The starting design is a 77-residue minibinder of helices and strands, and it has no reliably predicted position on its target, an SCP2 domain-containing protein from Thermoplasmatales. All structures and binding outcomes here are computed from modelled interfaces, not measured.

Target sequence: MASSDILKEMIGQFSGNELVKKEIAGFDKTFQFSTTEGKDYFVTVTSGDVKFAEGKAPSASVTITGKDEVLSDLYLGKADPVMSYMSGKIKVSGDIMSATKIMGLLKKLKK

Starting design: ERPIKEVHVYAIKEDPEGVRKAKEFAEIVRRTYPEVKVTVILVPKDDLEGLRKMEFYAKKDYNEGGKMAVRVIEEGD

Each candidate is compared with the parent sequence, meaning the best design so far. Replacements are always in the binder.

The first candidate is E1→Q/V29→M, in a loop and helix 1 respectively, where neither original residue has a dependable contact. The short version: likely worse binding. The candidate has no settled pose either, so contacts cannot tell us whether the lost charge or the longer hydrophobic side chain matters.

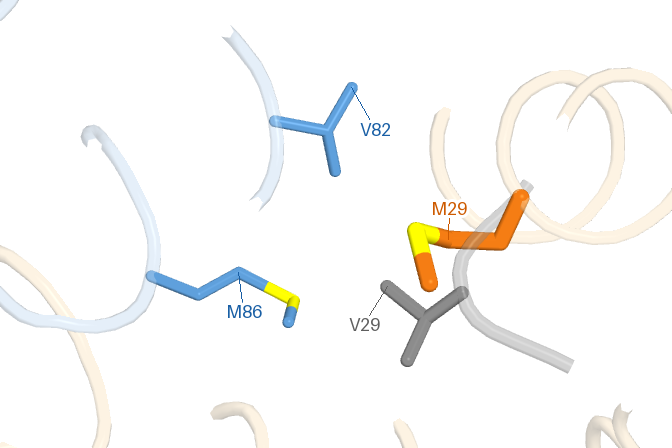
V29→M with target V82 and M86, showing the old side chain in gray, the new one in orange and target residues in blue. In every panel, a dashed line is a polar contact in that particular model; the discussion ignores those that don't recur across predictions.

V29→M/V72→L enlarges two valines, in helix 1 and strand 3, neither with an assigned partner. For this variant, the interface is predicted to bind worse. Its placement remains uncertain. Leucine generally favors strands less than valine does, but that possible cost cannot be separated from the effect of the methionine.

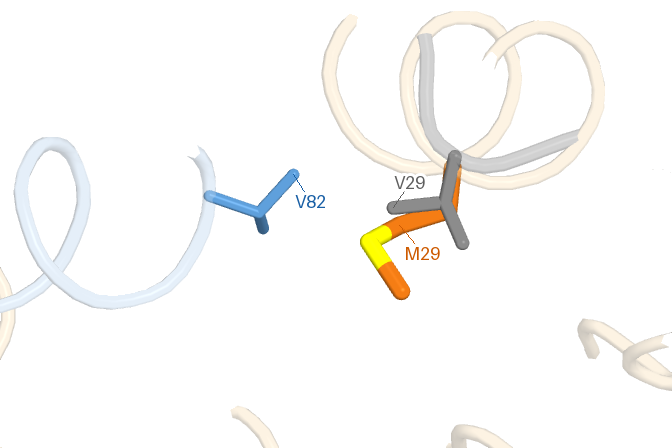
V29→M with target V82, the parent overlaid on the candidate's pose.

K60→N/D61→M removes adjacent charges from helix 2, whose contacts in the parent are unknown. The pair has no appreciable effect on predicted binding and is not kept. A defined pose does appear: binder N60 hydrogen-bonds through its backbone to target Y85 and also bonds to the backbone of target M86. Binder M61 only grazes target Y85 and V92, perhaps burying too little surface to help.

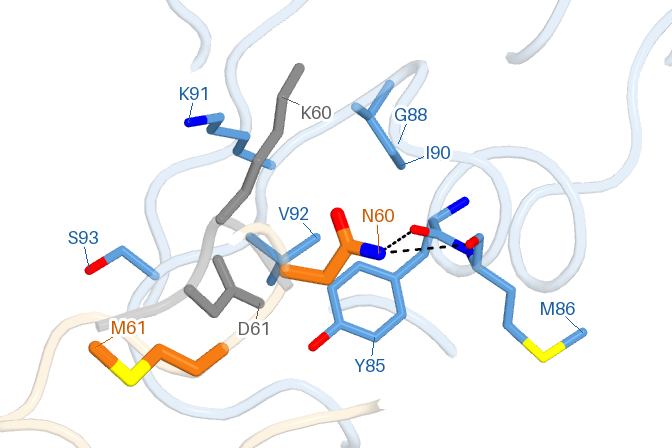
K60→N/D61→M with target Y85, M86, G88 and I90 through S93.

F25→L/V29→M swaps an aromatic ring for a smaller side chain and lengthens the residue one turn along helix 1. Neither has established contacts in the parent. In short, binding is likely worse. No trustworthy pose emerges to explain why.

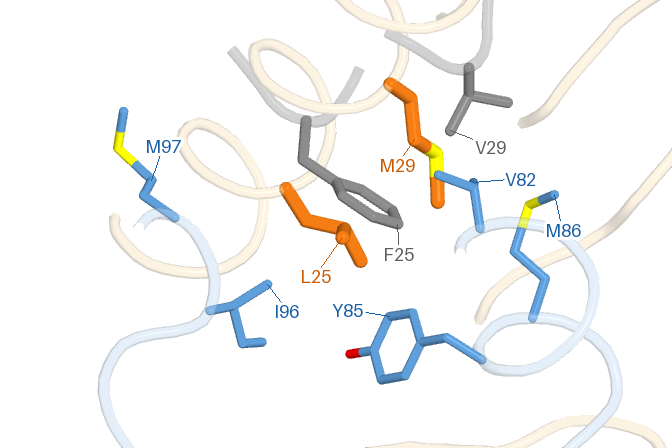
F25→L/V29→M with target V82, Y85, M86, I96 and M97.

K21→Y/G66→R puts an aromatic ring on helix 1 and a positive charge in a loop, again at positions without known partners. The modelled interface binds about as well as before, and the parent sequence stays. This candidate takes a definite pose, with binder Y21 against target M97, a reasonable pairing of ring and sulfur-containing side chain. Binder R66 finds no lasting partner.

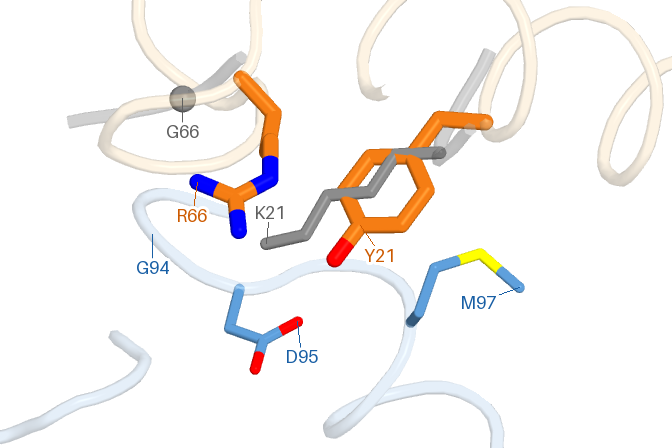
K21→Y/G66→R with target G94, D95 and M97.

E1→Y/F25→I adds a ring at the N-terminus and removes one from helix 1, where the parent's contacts are undefined. The pair is predicted to weaken binding. The pose is unresolved, although isoleucine, which branches close to the backbone, may be an awkward substitute for a helical phenylalanine.

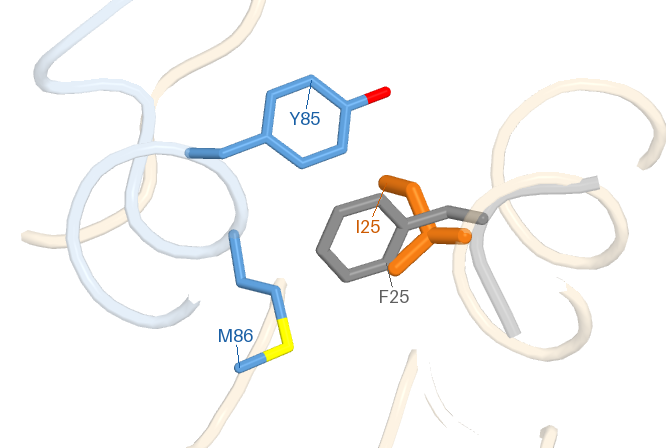
F25→I with target Y85 and M86, the parent overlaid on the candidate's pose.

Y33→R/K59→V exchanges a loop aromatic for a charged residue and a helix 2 lysine for valine. Neither original can be placed against the target. The short version here is likely worse binding. The candidate offers no dependable contacts to interpret, and either the lost ring or valine's low helix preference could contribute.

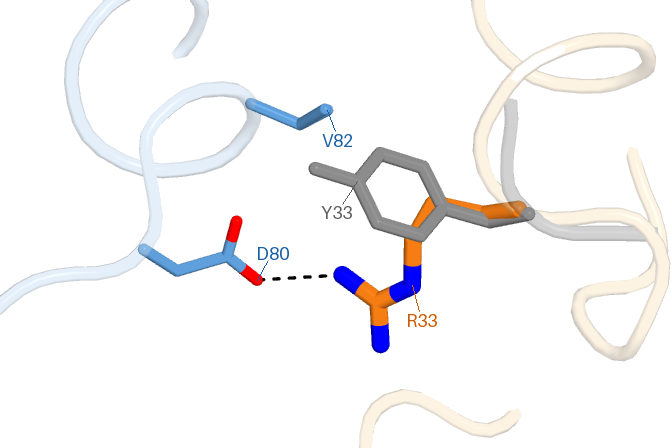
Y33→R with target D80 and V82, the parent overlaid on the candidate's pose.

V29→F/K60→Q adds bulk to helix 1 and removes a charge from helix 2, with no firm parent contacts at either site. For this variant, the interface is expected to bind worse. Its position stays ambiguous, leaving the cause open, and the starting design remains the parent.

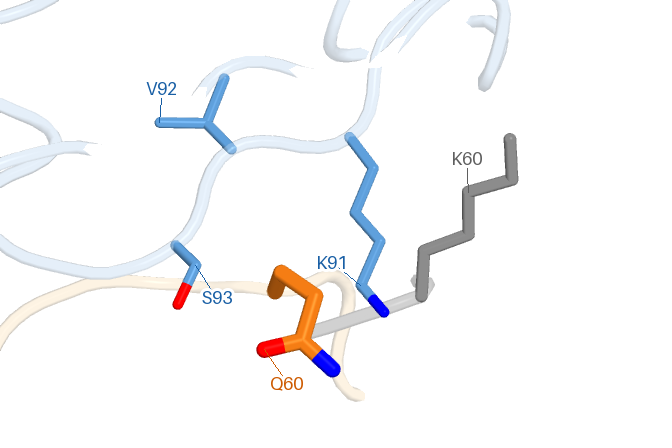
K60→Q with target K91, V92 and S93, the parent overlaid on the candidate's pose.

K21→D/D61→M reverses a charge on helix 1 and makes an acidic position on helix 2 hydrophobic. Neither old residue has a defined partner. The pair greatly improves predicted binding and becomes the parent sequence. Binder D21 rests against target M97, while binder M61 packs against target Y85. A flexible methionine plausibly suits that ring better than aspartate, which is costly to remove from water. Yet D61→M gave no gain alongside K60→N, so its companion appears to matter, and neither replacement earns sole credit.

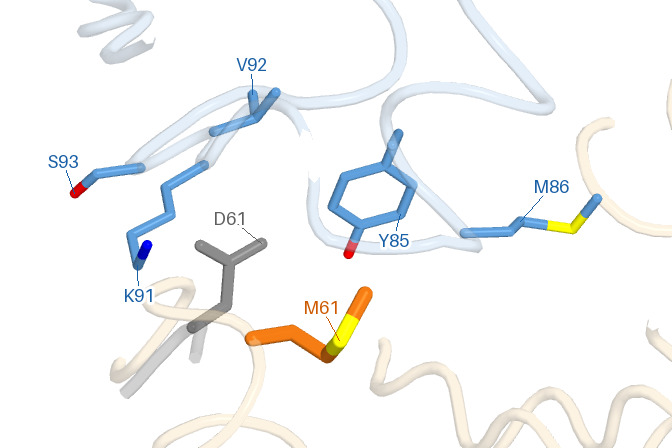
D61→M with target Y85, M86, K91, V92 and S93.

E24→W/M61→F puts aromatics on both helices. In the parent, binder E24 brushes target M97 and binder M61 lies against target Y85. In brief, binding is likely worse. Binder W24 packs against target M97 and T100, and binder Y62 and N63 gain contacts with target G88 and Y85 respectively. However, binder F61 only skims target Y85 and M86, and binder F25 loses its packing against target M97. The new rings may disturb packing that is worth more than the contacts they add.

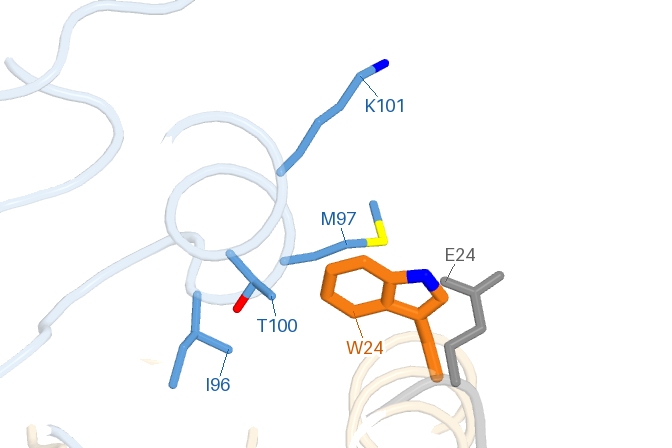
E24→W with target I96, M97, T100 and K101.

E1→Q/E74→R replaces two glutamates. Binder E1 lightly touches target K89, and binder E74, in strand 3, has no persistent contact. For this variant, the interface is predicted to bind better, and both replacements carry forward. The new residues remain peripheral, Q1 grazing target S87 and R74 grazing target M86 and S87. Elsewhere, binder F25 gains packing against target V82 and binder E64 gains a backbone hydrogen bond to target S93, while binder I4 leaves target M83 and binder D21 approaches the like-charged target D95. The benefit may come from a small resettling of the whole interface.

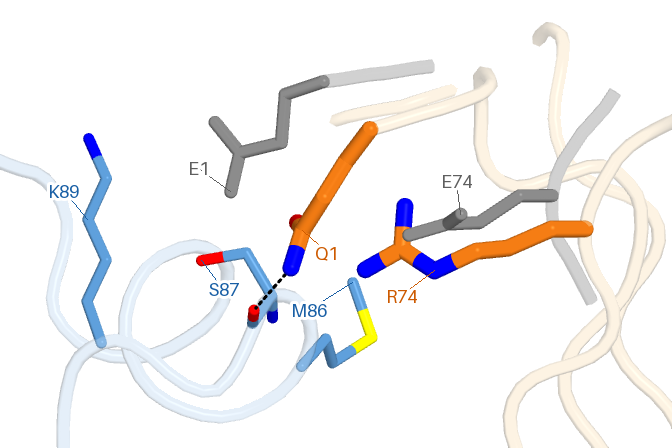
E1→Q/E74→R with target M86, S87 and K89.

M68→T/V70→W changes a loop methionine that packs against target I96 and M97, and a strand 3 valine that meets target Y85. The pair sharply weakens predicted binding. The binder no longer has a reliable pose. Threonine may be too short and polar for the hydrophobic patch, and tryptophan too large for the space beside the target's tyrosine, but their effects are not separated.

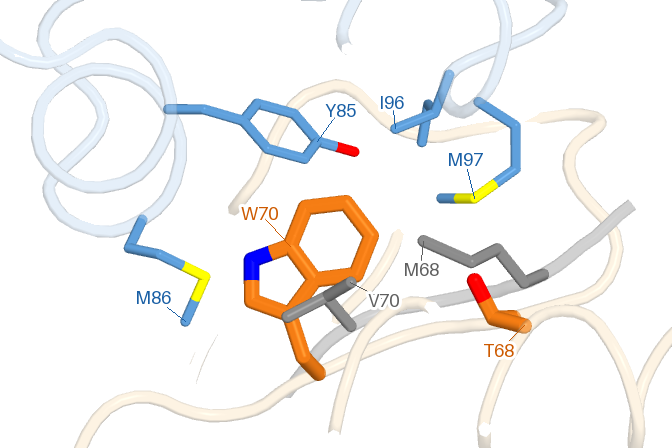
M68→T/V70→W with target Y85, M86, I96 and M97.

D21→F/V29→M alters helix 1, where binder D21 touches target M97 near target D95, and binder V29 packs against target M86. The short version: likely much worse binding. Binder F21 contacts target D95 and M97, and binder M29 still meets target M86. Binder M61 and Y62 gain backbone hydrogen bonds, but binder I4 loses target M86 and binder V70 shifts from target Y85 to M86. The added bulk may displace the binder enough to outweigh any relief of charge repulsion.

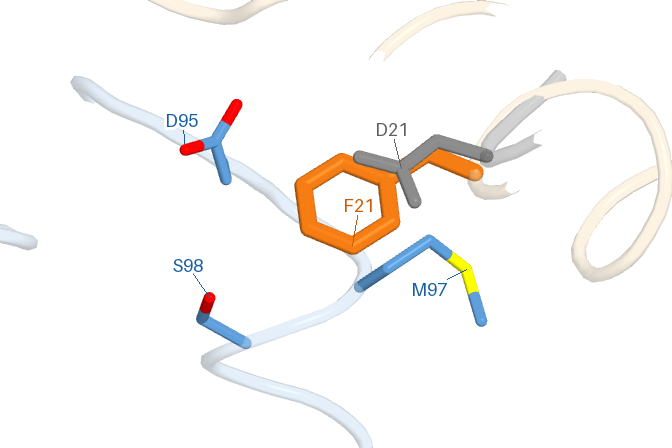
D21→F with target D95, M97 and S98.

Y33→W/V72→A replaces a loop tyrosine that hydrogen-bonds to target D80 and packs against target M83 and M86, along with a strand 3 valine that also meets target M86. The modelled interface binds far worse. Binder W33 keeps both methionine contacts but lacks the hydrogen bond, and binder A72 scarcely reaches target M86. Binder V70 picks up that methionine, while binder V29 loses it and binder F25 loses target V82. The missing hydroxyl and looser packing are both plausible causes.

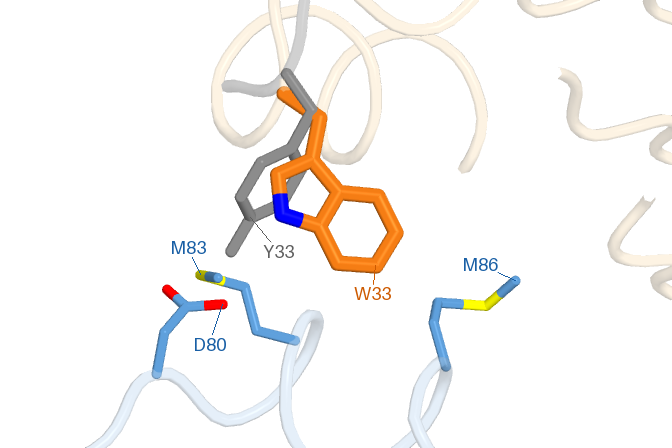
Y33→W with target D80, M83 and M86.

T32→E/Y62→G changes a helix 1 threonine with no steady partner and a loop tyrosine that lies against target K91. The pair greatly improves predicted binding and is carried forward. Binder G62 only brushes target K91, V92 and S93, and binder E32 sits near target D80, a like charge. Binder I4 regains target M83, while binder V7 loses packing against target M86 and binder E64 loses its backbone hydrogen bonds to target S93 and G94. These contacts do not readily explain the gain. Glycine might let the loop adopt a less strained shape, but it is not tested alone.

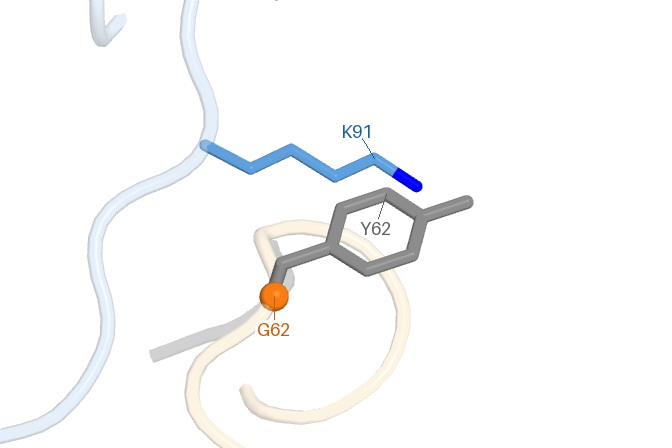
Y62→G with target K91.

V7→F/V72→W places large aromatics in strands 1 and 3. Binder V7 makes marginal contact with target M86, and binder V72 packs against it. In short, binding is likely far worse. The candidate loses its defined pose, possibly because the two rings crowd the space that the target's methionine occupies.

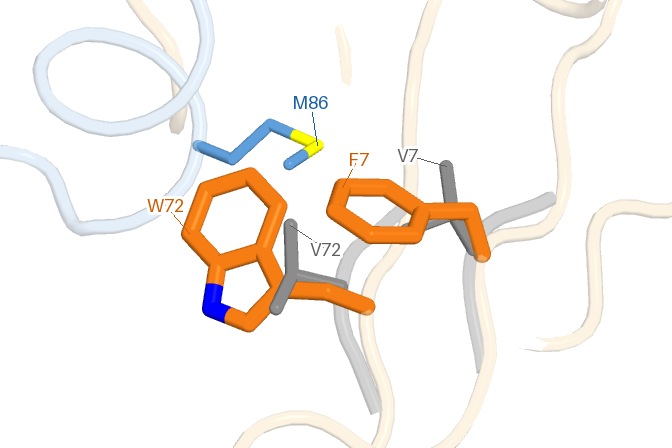
V7→F/V72→W with target M86, the candidate overlaid on the parent's pose.

The best design overall is E1→Q/K21→D/T32→E/D61→M/Y62→G/E74→R. It has a confidently modelled interface and is predicted to bind far better than the starting design.

Final design: QRPIKEVHVYAIKEDPEGVRDAKEFAEIVRREYPEVKVTVILVPKDDLEGLRKMEFYAKKMGNEGGKMAVRVIREGD

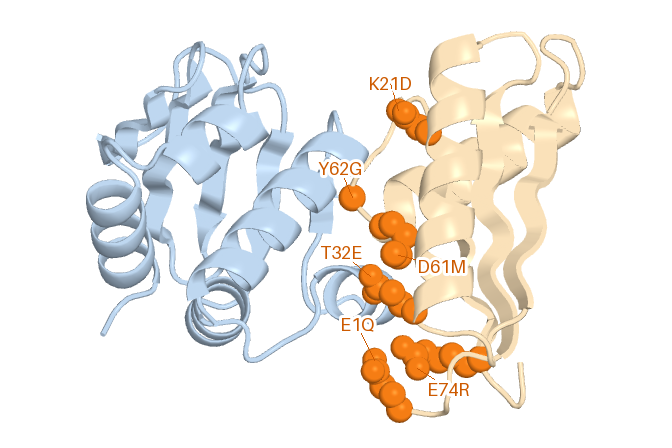
The whole final complex, with the target in pale blue, the binder in pale orange and side chains that differ from the start as orange spheres.

The predictions favor a closely fitted hydrophobic surface over the target's helical residues V82, M83, Y85, M86, I96 and M97. Target M86 is central, surrounded by binder I4, V29, Y33, M61 and V72. Target Y85 is met by binder F25, M61 and V70, target I96 by binder N63 and M68, and target M97 by binder D21, E24 and F25. On the binder, this argues for compact valines at 29, 70 and 72, an aliphatic residue at 4, flexible methionines at 61 and 68, and phenylalanine at 25. Polar anchors complete the fit: binder Y33 hydrogen-bonds to target D80, and binder N63 to the backbone of target G94.

Around that core, the favored binder has aspartate at 21, glutamate at 32, glycine at 62, glutamine at 1 and arginine at 74. Acidic residues near target D80 and D95 appear tolerated, so a like-charge neighbor is not reason enough for a replacement. The predictions chiefly discourage extra bulk in the core: every candidate that enlarges binder position 7, 29, 70 or 72 fares worse, as does the one with a ring at 61. So do those that give up binder F25, Y33 or M68. Because all replacements come in pairs, these preferences are firmer for the combinations than for any single position.